Biochemist: The starting design is a nanobody against a carrier domain-containing protein from Streptomyces, possibly just one domain of it. How does it sit?

Target: MTMTTTQLEQQILDHLREQYAAPPESTPETTFEALEYDSLVVVELSLSLGKMYAVELEDAEIKEAGSAAGLAALLLAKGVTGVTG

Starting design: EVQLVESGGGLVQAGESLRLSCAASGSIFDIRRYGWYRQPPGKQREGVAAIGVDGGPVYAESVKGRFAISKANAKNTVYLQMNSLRPEDTAVYYCKVGQRYGFYWGQGTQVTVSS

This is the structural model for those sequences.
């Protein structure tokens, strides 16, 4: 039930590819700016990831995280060990 | 390639309503989300509303309670119902469609709300 940082990064990246049009060449380090994500996508991510991982996420935290790798670090800091949902 | 056709823009008086439509065609196989964005005169483009396959609609705070996004998946079409329009809603409105690995933008339709 415990996921590594890399596994969590990949899970988040897969979500971005499936639901938010991240291209196939994207990596966990690809920035939201490079993906052309706007403030509306940030709001959507706060809600979808919050539900997916059962944590509270603020729009500002998503923006500061800036990438799938940043989101994985944020979720680990909040105590997430895997998908609850 | 995906082609987006927007319609429904125009000139209206404050307090009136408009309904925007955006139909997607071309290389469509799995639209995951629709969005409406607007660019007010002299300002940056901003998000207005979005709706996805797994979630209910999200709205910019400035339009909550007045605007409603909806979709007709069988027609690959998204709508924006704009009620209680205000002069500050004046903008070019763009639809945005996301499918796996790509976003696509419409050309925009002008909405002008006079006081």
């Amino acid at each position: 039930m415990t996921m590594t940082t890399t596994q969590l990064e990949q899970q988040i990246l897969d979500h971005l590819r499936e639901q938010y049009a991240a291209p196939p060449e994207s990596t966990p380090e690809t920035t939201f700016e490079a993906l052309e994500y706007d403030s509306l996508v940030v709001v959507e991510l706060s809600l979808s990831l919050g539900k997916m991982y059962a944590v509270e996420l603020e729009d500002a935290e998503i923006k500061e995280a800036g990438s799938a790798a940043g989101l994985a670090a944020l979720l680990l800091a909040k105590g997430v060990t895997g998908v609850t949902g | 390639e995906v082609q987006l056709v927007e319609s429904g823009g125009g000139l209206v008086q404050a307090g009136e309503s408009l309904r925007l439509s955006c139909a997607a065609s071309g290389s469509i196989f799995d639209i995951r989300r629709y969005g409406w964005y607007r660019q007010p005169p002299g300002k940056q483009r901003e998000g207005v509303a979005a709706i996805g396959v797994d979630g209910g609609p999200v709205y910019a705070e400035s339009v909550k309670g007045r605007f409603a996004i909806s979709k007709a998946n069988a027609k690959n079409t998204v709508y924006l119902q704009m009620n209680s329009l205000r002069p500050e809603d004046t903008a070019v409105y763009y639809c945005k469609v996301g499918q796996r690995y790509g976003f696509y933008w419409g050309q925009g339709t002008q909405v002008t709300v006079s006081s």

Structural biologist: None of these binders has been made or tested; structures and outcomes alike are computed. Numbering runs sequentially along each chain, not by an antibody scheme.

The nanobody covers two patches. On one, the target's helical R17, E18 and Q19 lead into a loop from Y20 to P24. From CDR1, binder R32 rests on Q19 and binder R33 on Y20. From CDR3, binder R100 forms a salt bridge with E18, binder Y101 lies against R17, P23 and P24, and binder F103 covers Y20 and A21.

The other patch comprises target D38 and a helix bearing L40, V43 and E44. Binder A50 and V58, in CDR2, lean on that helix, and binder R33 pairs with its E44. Target D38 takes a hydrogen bond from the binder's framework Y37 and a salt bridge from its K96.

Biochemist: The first trial is R100P, in CDR3. Tell me plainly whether it helps or harms binding.

Structural biologist: It is predicted to help, and this variant becomes the incumbent, the design that further replacements build on. Arginine's salt bridge with target E18 is lost, and proline only grazes target R17 and E18. The contacts don't explain the gain, though proline's restricted backbone may steady the loop in a useful shape.

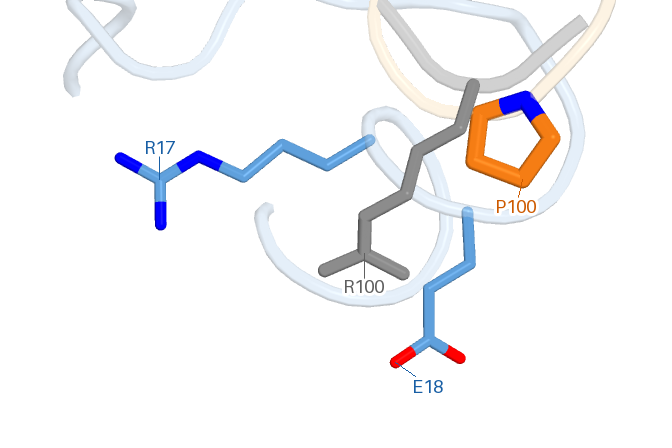
R100P beside target R17 and E18, with the old side chain gray, the new one orange and target residues blue. Here and below, any dashes link polar atoms that lie close in one sampled model; some don't hold up in repeat predictions, and the text doesn't count them.

Biochemist: Evaluate the effect of K96Y, at the base of CDR3, on affinity.

Structural biologist: Predicted affinity decreases sharply, so lysine stays. In the incumbent it donates a hydrogen bond to the backbone of target E36. With tyrosine, the binder cannot be placed reliably. A flexible, positive side chain probably suits this acidic neighbourhood better than a bulky neutral ring.

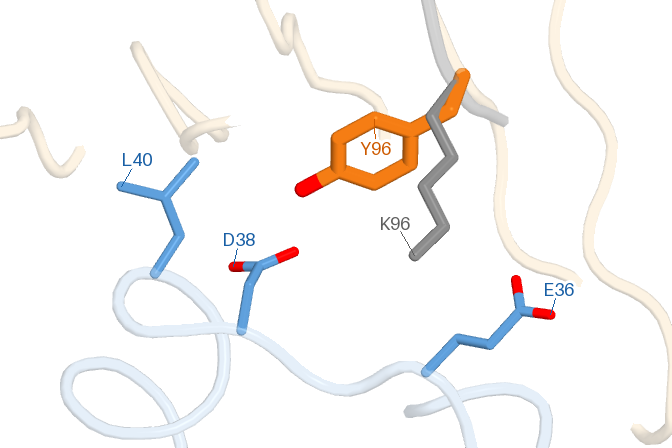
K96Y laid onto the earlier design's pose, with target E36, D38 and L40.

Biochemist: Does binding get worse or better with R32Q, in CDR1?

Structural biologist: Worse, by the prediction, and arginine is kept. It only brushes target E18 and Q19 in the incumbent, yet the glutamine variant has no trustworthy bound arrangement. Such light contact explains little, although a positive charge near E18 could matter without close packing.

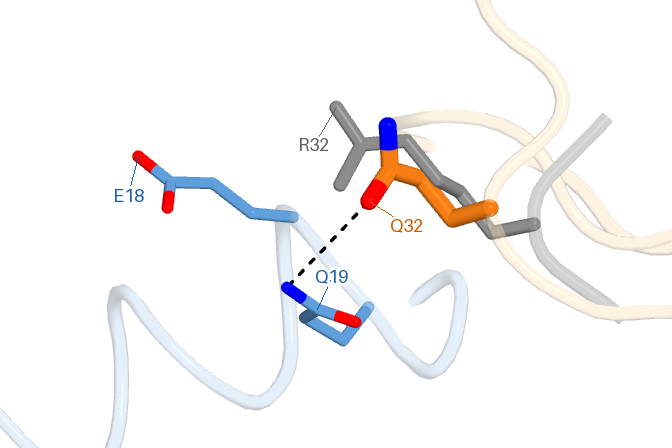
R32Q with target E18 and Q19.

Biochemist: Does G98M, in CDR3, help or harm?

Structural biologist: It helps greatly in the modelled complex and joins the incumbent. Glycine scarcely reaches target A21, whereas methionine lies against both Y20 and A21. Elsewhere, binder G102 loses its backbone hydrogen bond with target A21, and binder F103 gives up some packing, including that on target Y20. I infer that covering this loop with a long, pliable hydrophobic side chain outweighs those losses.

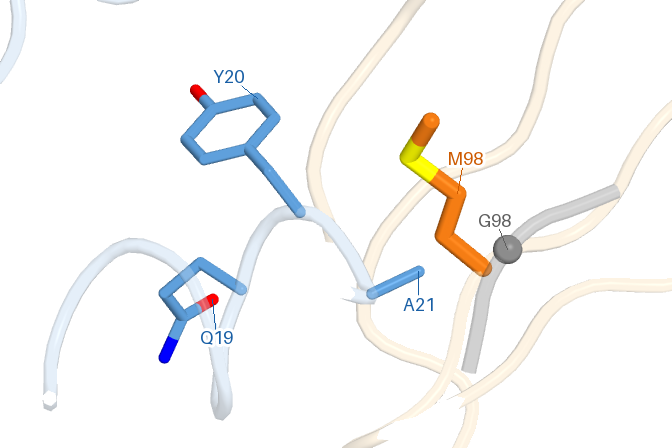
G98M with target Q19, Y20 and A21.

Biochemist: At the same position, what does M98P do to affinity?

Structural biologist: Computed affinity falls steeply, and methionine remains. No dependable pose emerges to compare with its packing on target Y20 and A21. Proline lacks methionine's reach and may also bend the backbone unfavorably here, even though it suits binder position 100.

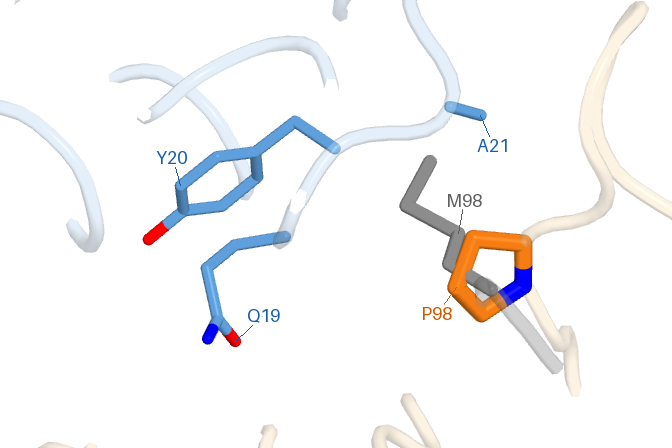
M98P with target Q19, Y20 and A21.

Biochemist: Is binding worse or better with F103Y, further along CDR3?

Structural biologist: Most likely neither, as modelled, so the incumbent keeps phenylalanine. Both rings rest on target A21, and tyrosine's hydroxyl adds a hydrogen bond to target E36. That bond may only repay the cost of taking both groups away from water.

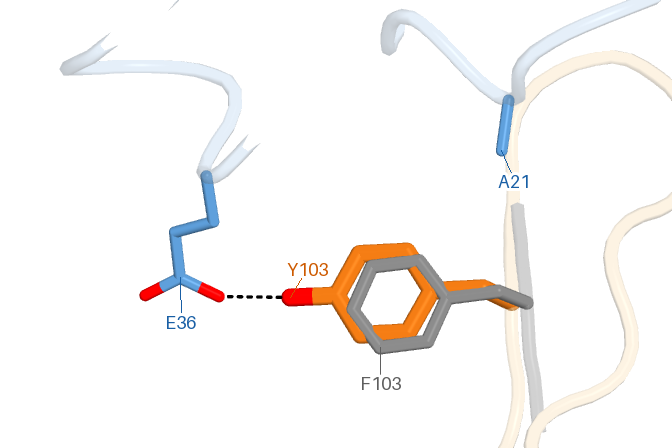
F103Y with target A21 and E36.

Biochemist: Tell me whether Y101W, also in CDR3, helps or harms.

Structural biologist: It harms predicted binding, and tyrosine stays. Tyrosine lies against target R17 and P24, with a backbone-to-backbone hydrogen bond to R17. Tryptophan retains only the P24 contact, while binder R32 gains packing on target E18. The larger ring system may shift the loop enough to separate the two backbones.

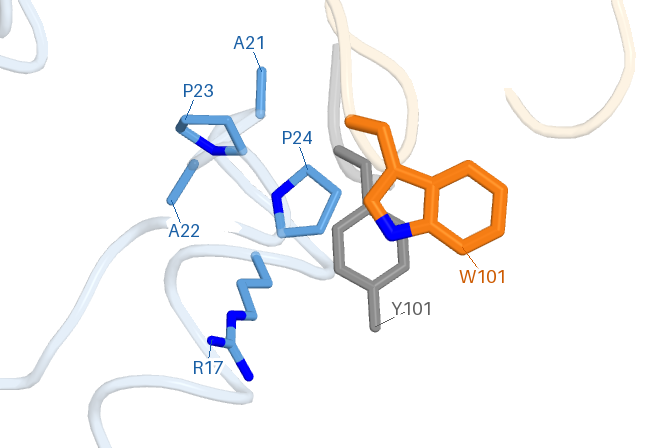
Y101W with target R17, A21, A22, P23 and P24.

Biochemist: Evaluate the CDR3 replacement Q99V.

Structural biologist: Expected affinity increases, and valine is carried forward with P100 and M98. Both glutamine and valine merely skim target R17, E18 and A21, so the contacts offer no explanation. Valine branches close to the backbone and might help shape the loop between those two binder residues.

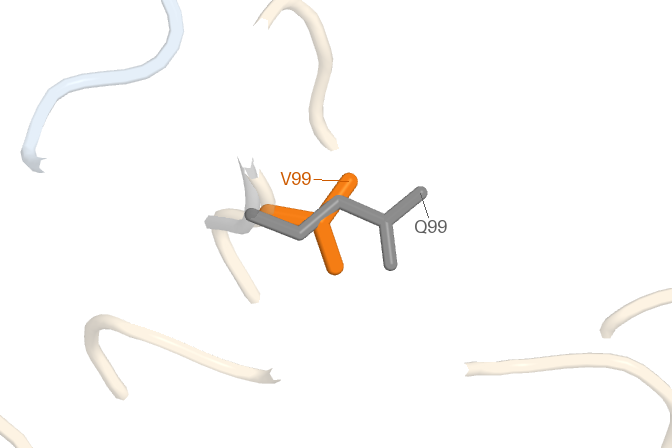
Q99V, with no target residue close enough to be drawn.

Biochemist: Can you tell me whether binding gets worse or better with R33E, in CDR1?

Structural biologist: Far worse, according to the prediction, so the incumbent stands. Arginine presses against target Y20 and E44 and forms a salt bridge with E44. Glutamate loses those contacts and puts a negative charge beside that same carboxylate. Turning attraction into repulsion is the likely cause, compounded by the lost packing.

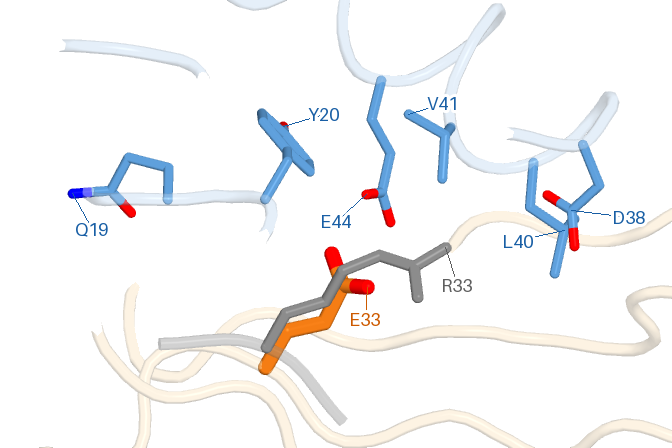
R33E with target Q19, Y20, D38, L40, V41 and E44.

Biochemist: Does A50K, in CDR2, help or harm?

Structural biologist: It harms modelled binding severely, and alanine is retained. Alanine now makes only glancing contact with target L40 and E44. Lysine gains a salt bridge to target D38 and meets L40, V41 and E44, while binder R33 picks up target Q19. Those additions look attractive and don't account for the result. Perhaps crowding or burying a long charged side chain costs more than they return.

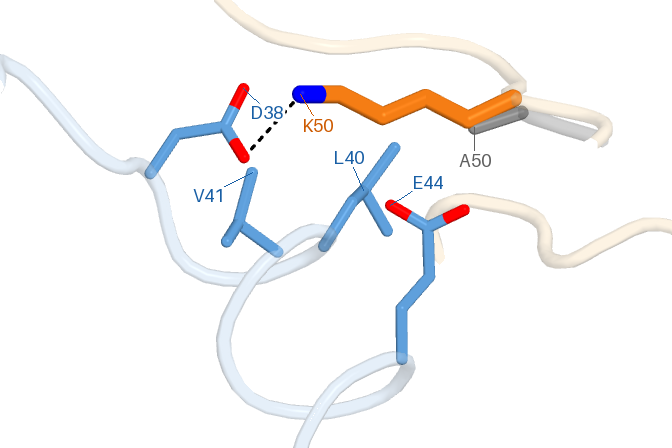
A50K with target D38, L40, V41 and E44.

Biochemist: What is the effect of G102A, in CDR3, on affinity?

Structural biologist: No discernible effect is predicted, so glycine stays. Either residue sits at the fringe of target A21. The extra methyl group seems to fit without finding anything useful to cover.

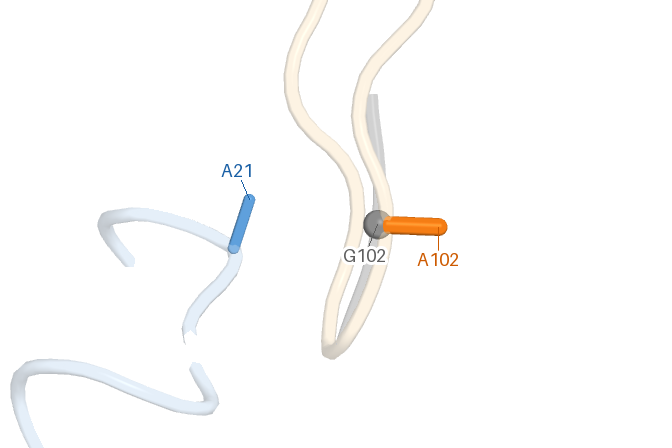
G102A with target A21.

Biochemist: Does V53S, in CDR2, make binding worse or better?

Structural biologist: Most likely neither, as computed, and valine remains. It has no persistent contact with the target, whereas serine forms a hydrogen bond to target Q19. Binder R32 also gains one to the backbone of target E18. As with F103Y, the new polar contacts may simply replace bonds to water.

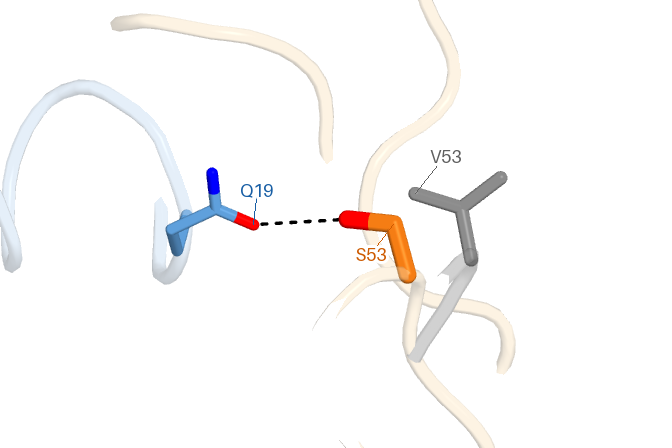
V53S with target Q19.

Biochemist: Tell me plainly whether A50D, in CDR2, helps or harms.

Structural biologist: It is expected to harm binding, and the incumbent is unchanged. Where alanine lightly touches target L40 and E44, aspartate packs against L40 but brings its negative charge near E44. Binder R32 gains a hydrogen bond to the backbone of target E18. Repulsion may contribute, but positive lysine fares worse still, so the shared inference is that this position prefers something small and uncharged.

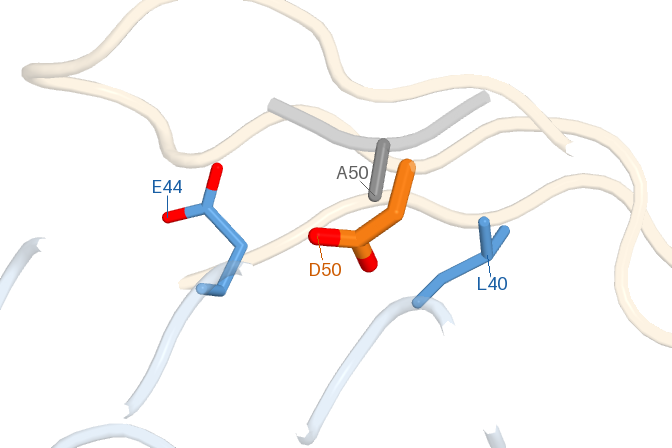
A50D with target L40 and E44.

Biochemist: Evaluate the effect of G102R, in CDR3.

Structural biologist: Computed affinity is about the same, and glycine is kept. Arginine, like glycine and alanine, only grazes target A21, and it finds no charged partner. Tolerance of such different sizes suggests that a side chain here points toward solvent.

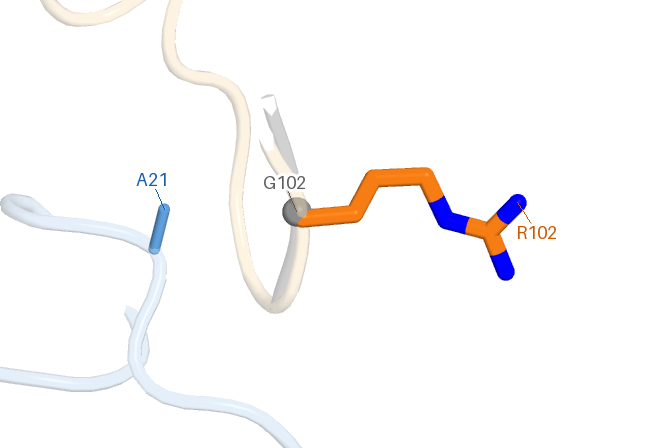
G102R with target A21.

Biochemist: Is binding worse or better with P100H, in the same loop?

Structural biologist: Much worse, the prediction says, so proline stays. In the current incumbent it nestles against target E18, while the histidine variant yields no convincing placement. Since proline is favored over both arginine and histidine, its backbone constraint is a plausible reason, perhaps aided by its compact ring.

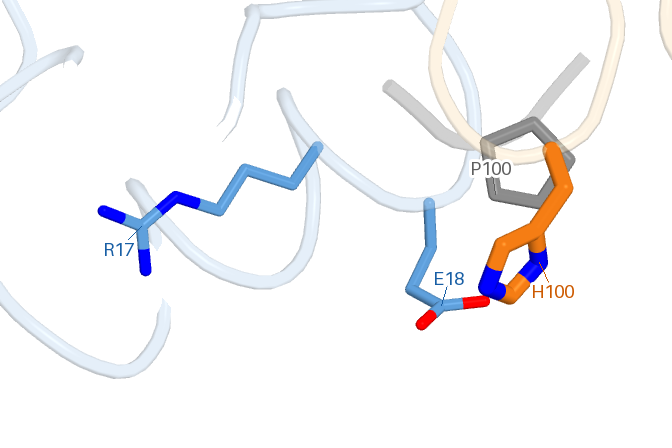
P100H with target R17 and E18.

Biochemist: Does M98V, in CDR3, help or harm?

Structural biologist: It harms predicted binding greatly, and methionine is retained. Valine still contacts target Y20 and A21, and binder R32 adds packing on target E18, so the contact partners don't explain the drop. With glycine, proline and valine all well behind methionine, I suspect that reach matters here as well as hydrophobicity.

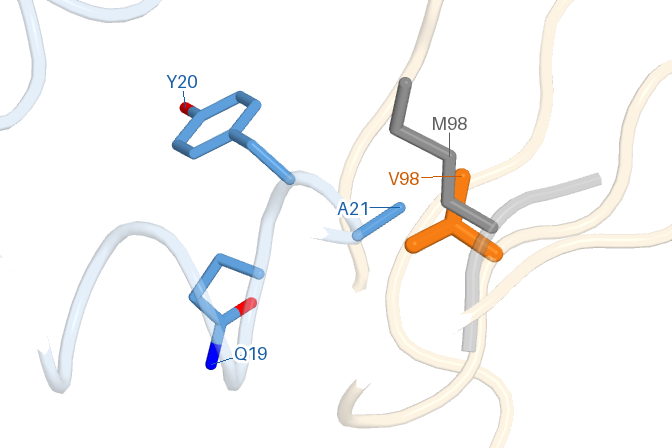
M98V with target Q19, Y20 and A21.

Biochemist: What does the CDR3 replacement Y101V do to affinity?

Structural biologist: Modelled affinity decreases sharply, so tyrosine remains. Tyrosine spans target R17 and P24 while its backbone bonds to that of R17; with valine, the binder's position is uncertain. Valine may be too short to span that surface, just as tryptophan may be too bulky to fit it.

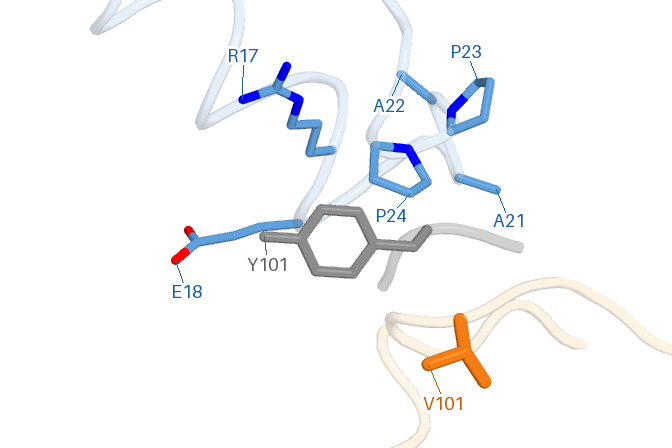
Y101V with target R17, E18, A21, A22, P23 and P24.

Biochemist: Which design comes out best overall?

Structural biologist: The one carrying R100P, G98M and Q99V. It is predicted to bind far better than the starting design, and its interface is modelled with confidence.

Final design: EVQLVESGGGLVQAGESLRLSCAASGSIFDIRRYGWYRQPPGKQREGVAAIGVDGGPVYAESVKGRFAISKANAKNTVYLQMNSLRPEDTAVYYCKVMVPYGFYWGQGTQVTVSS

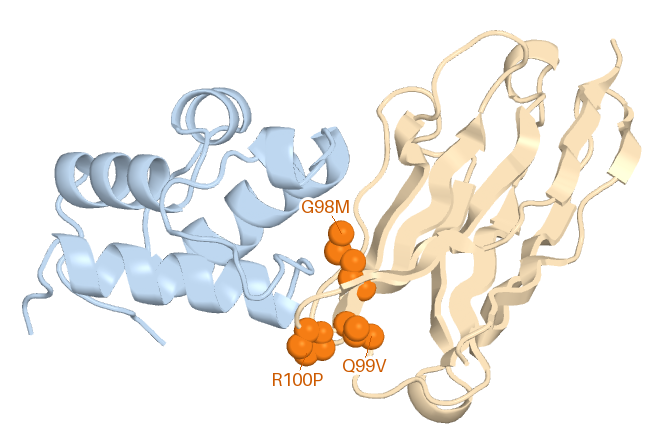
The whole final complex, with the target pale blue, the binder pale orange and side chains that differ from the start as orange spheres.

Biochemist: What does this target want from a binder?

Structural biologist: The predictions favor a CDR3 fitted closely to the target's stretch from R17 to P24. That means a long hydrophobic methionine at binder position 98 against target Y20 and A21, and tyrosine at 101 against target R17 and P24, with its backbone hydrogen bond intact. Between them, binder V99 and P100 probably shape the loop, with the proline resting on target E18.

They also favor positive side chains near the target's acidic groups: binder R33 paired with target E44, binder R32 paired with target E18 in the final complex, and lysine kept at binder position 96. Binder Y37 on target D38 and binder V58 on the adjoining helix complete the interface, though no trial varies them.

The predictions argue against negative charge beside target E44, a large or charged residue at binder position 50, a short one at 98, or trading away P100 or Y101. Binder positions 53, 102 and 103 tolerate the replacements tried but gain nothing from them. On this surface, an added hydrogen bond or salt bridge is not enough reason to expect tighter binding.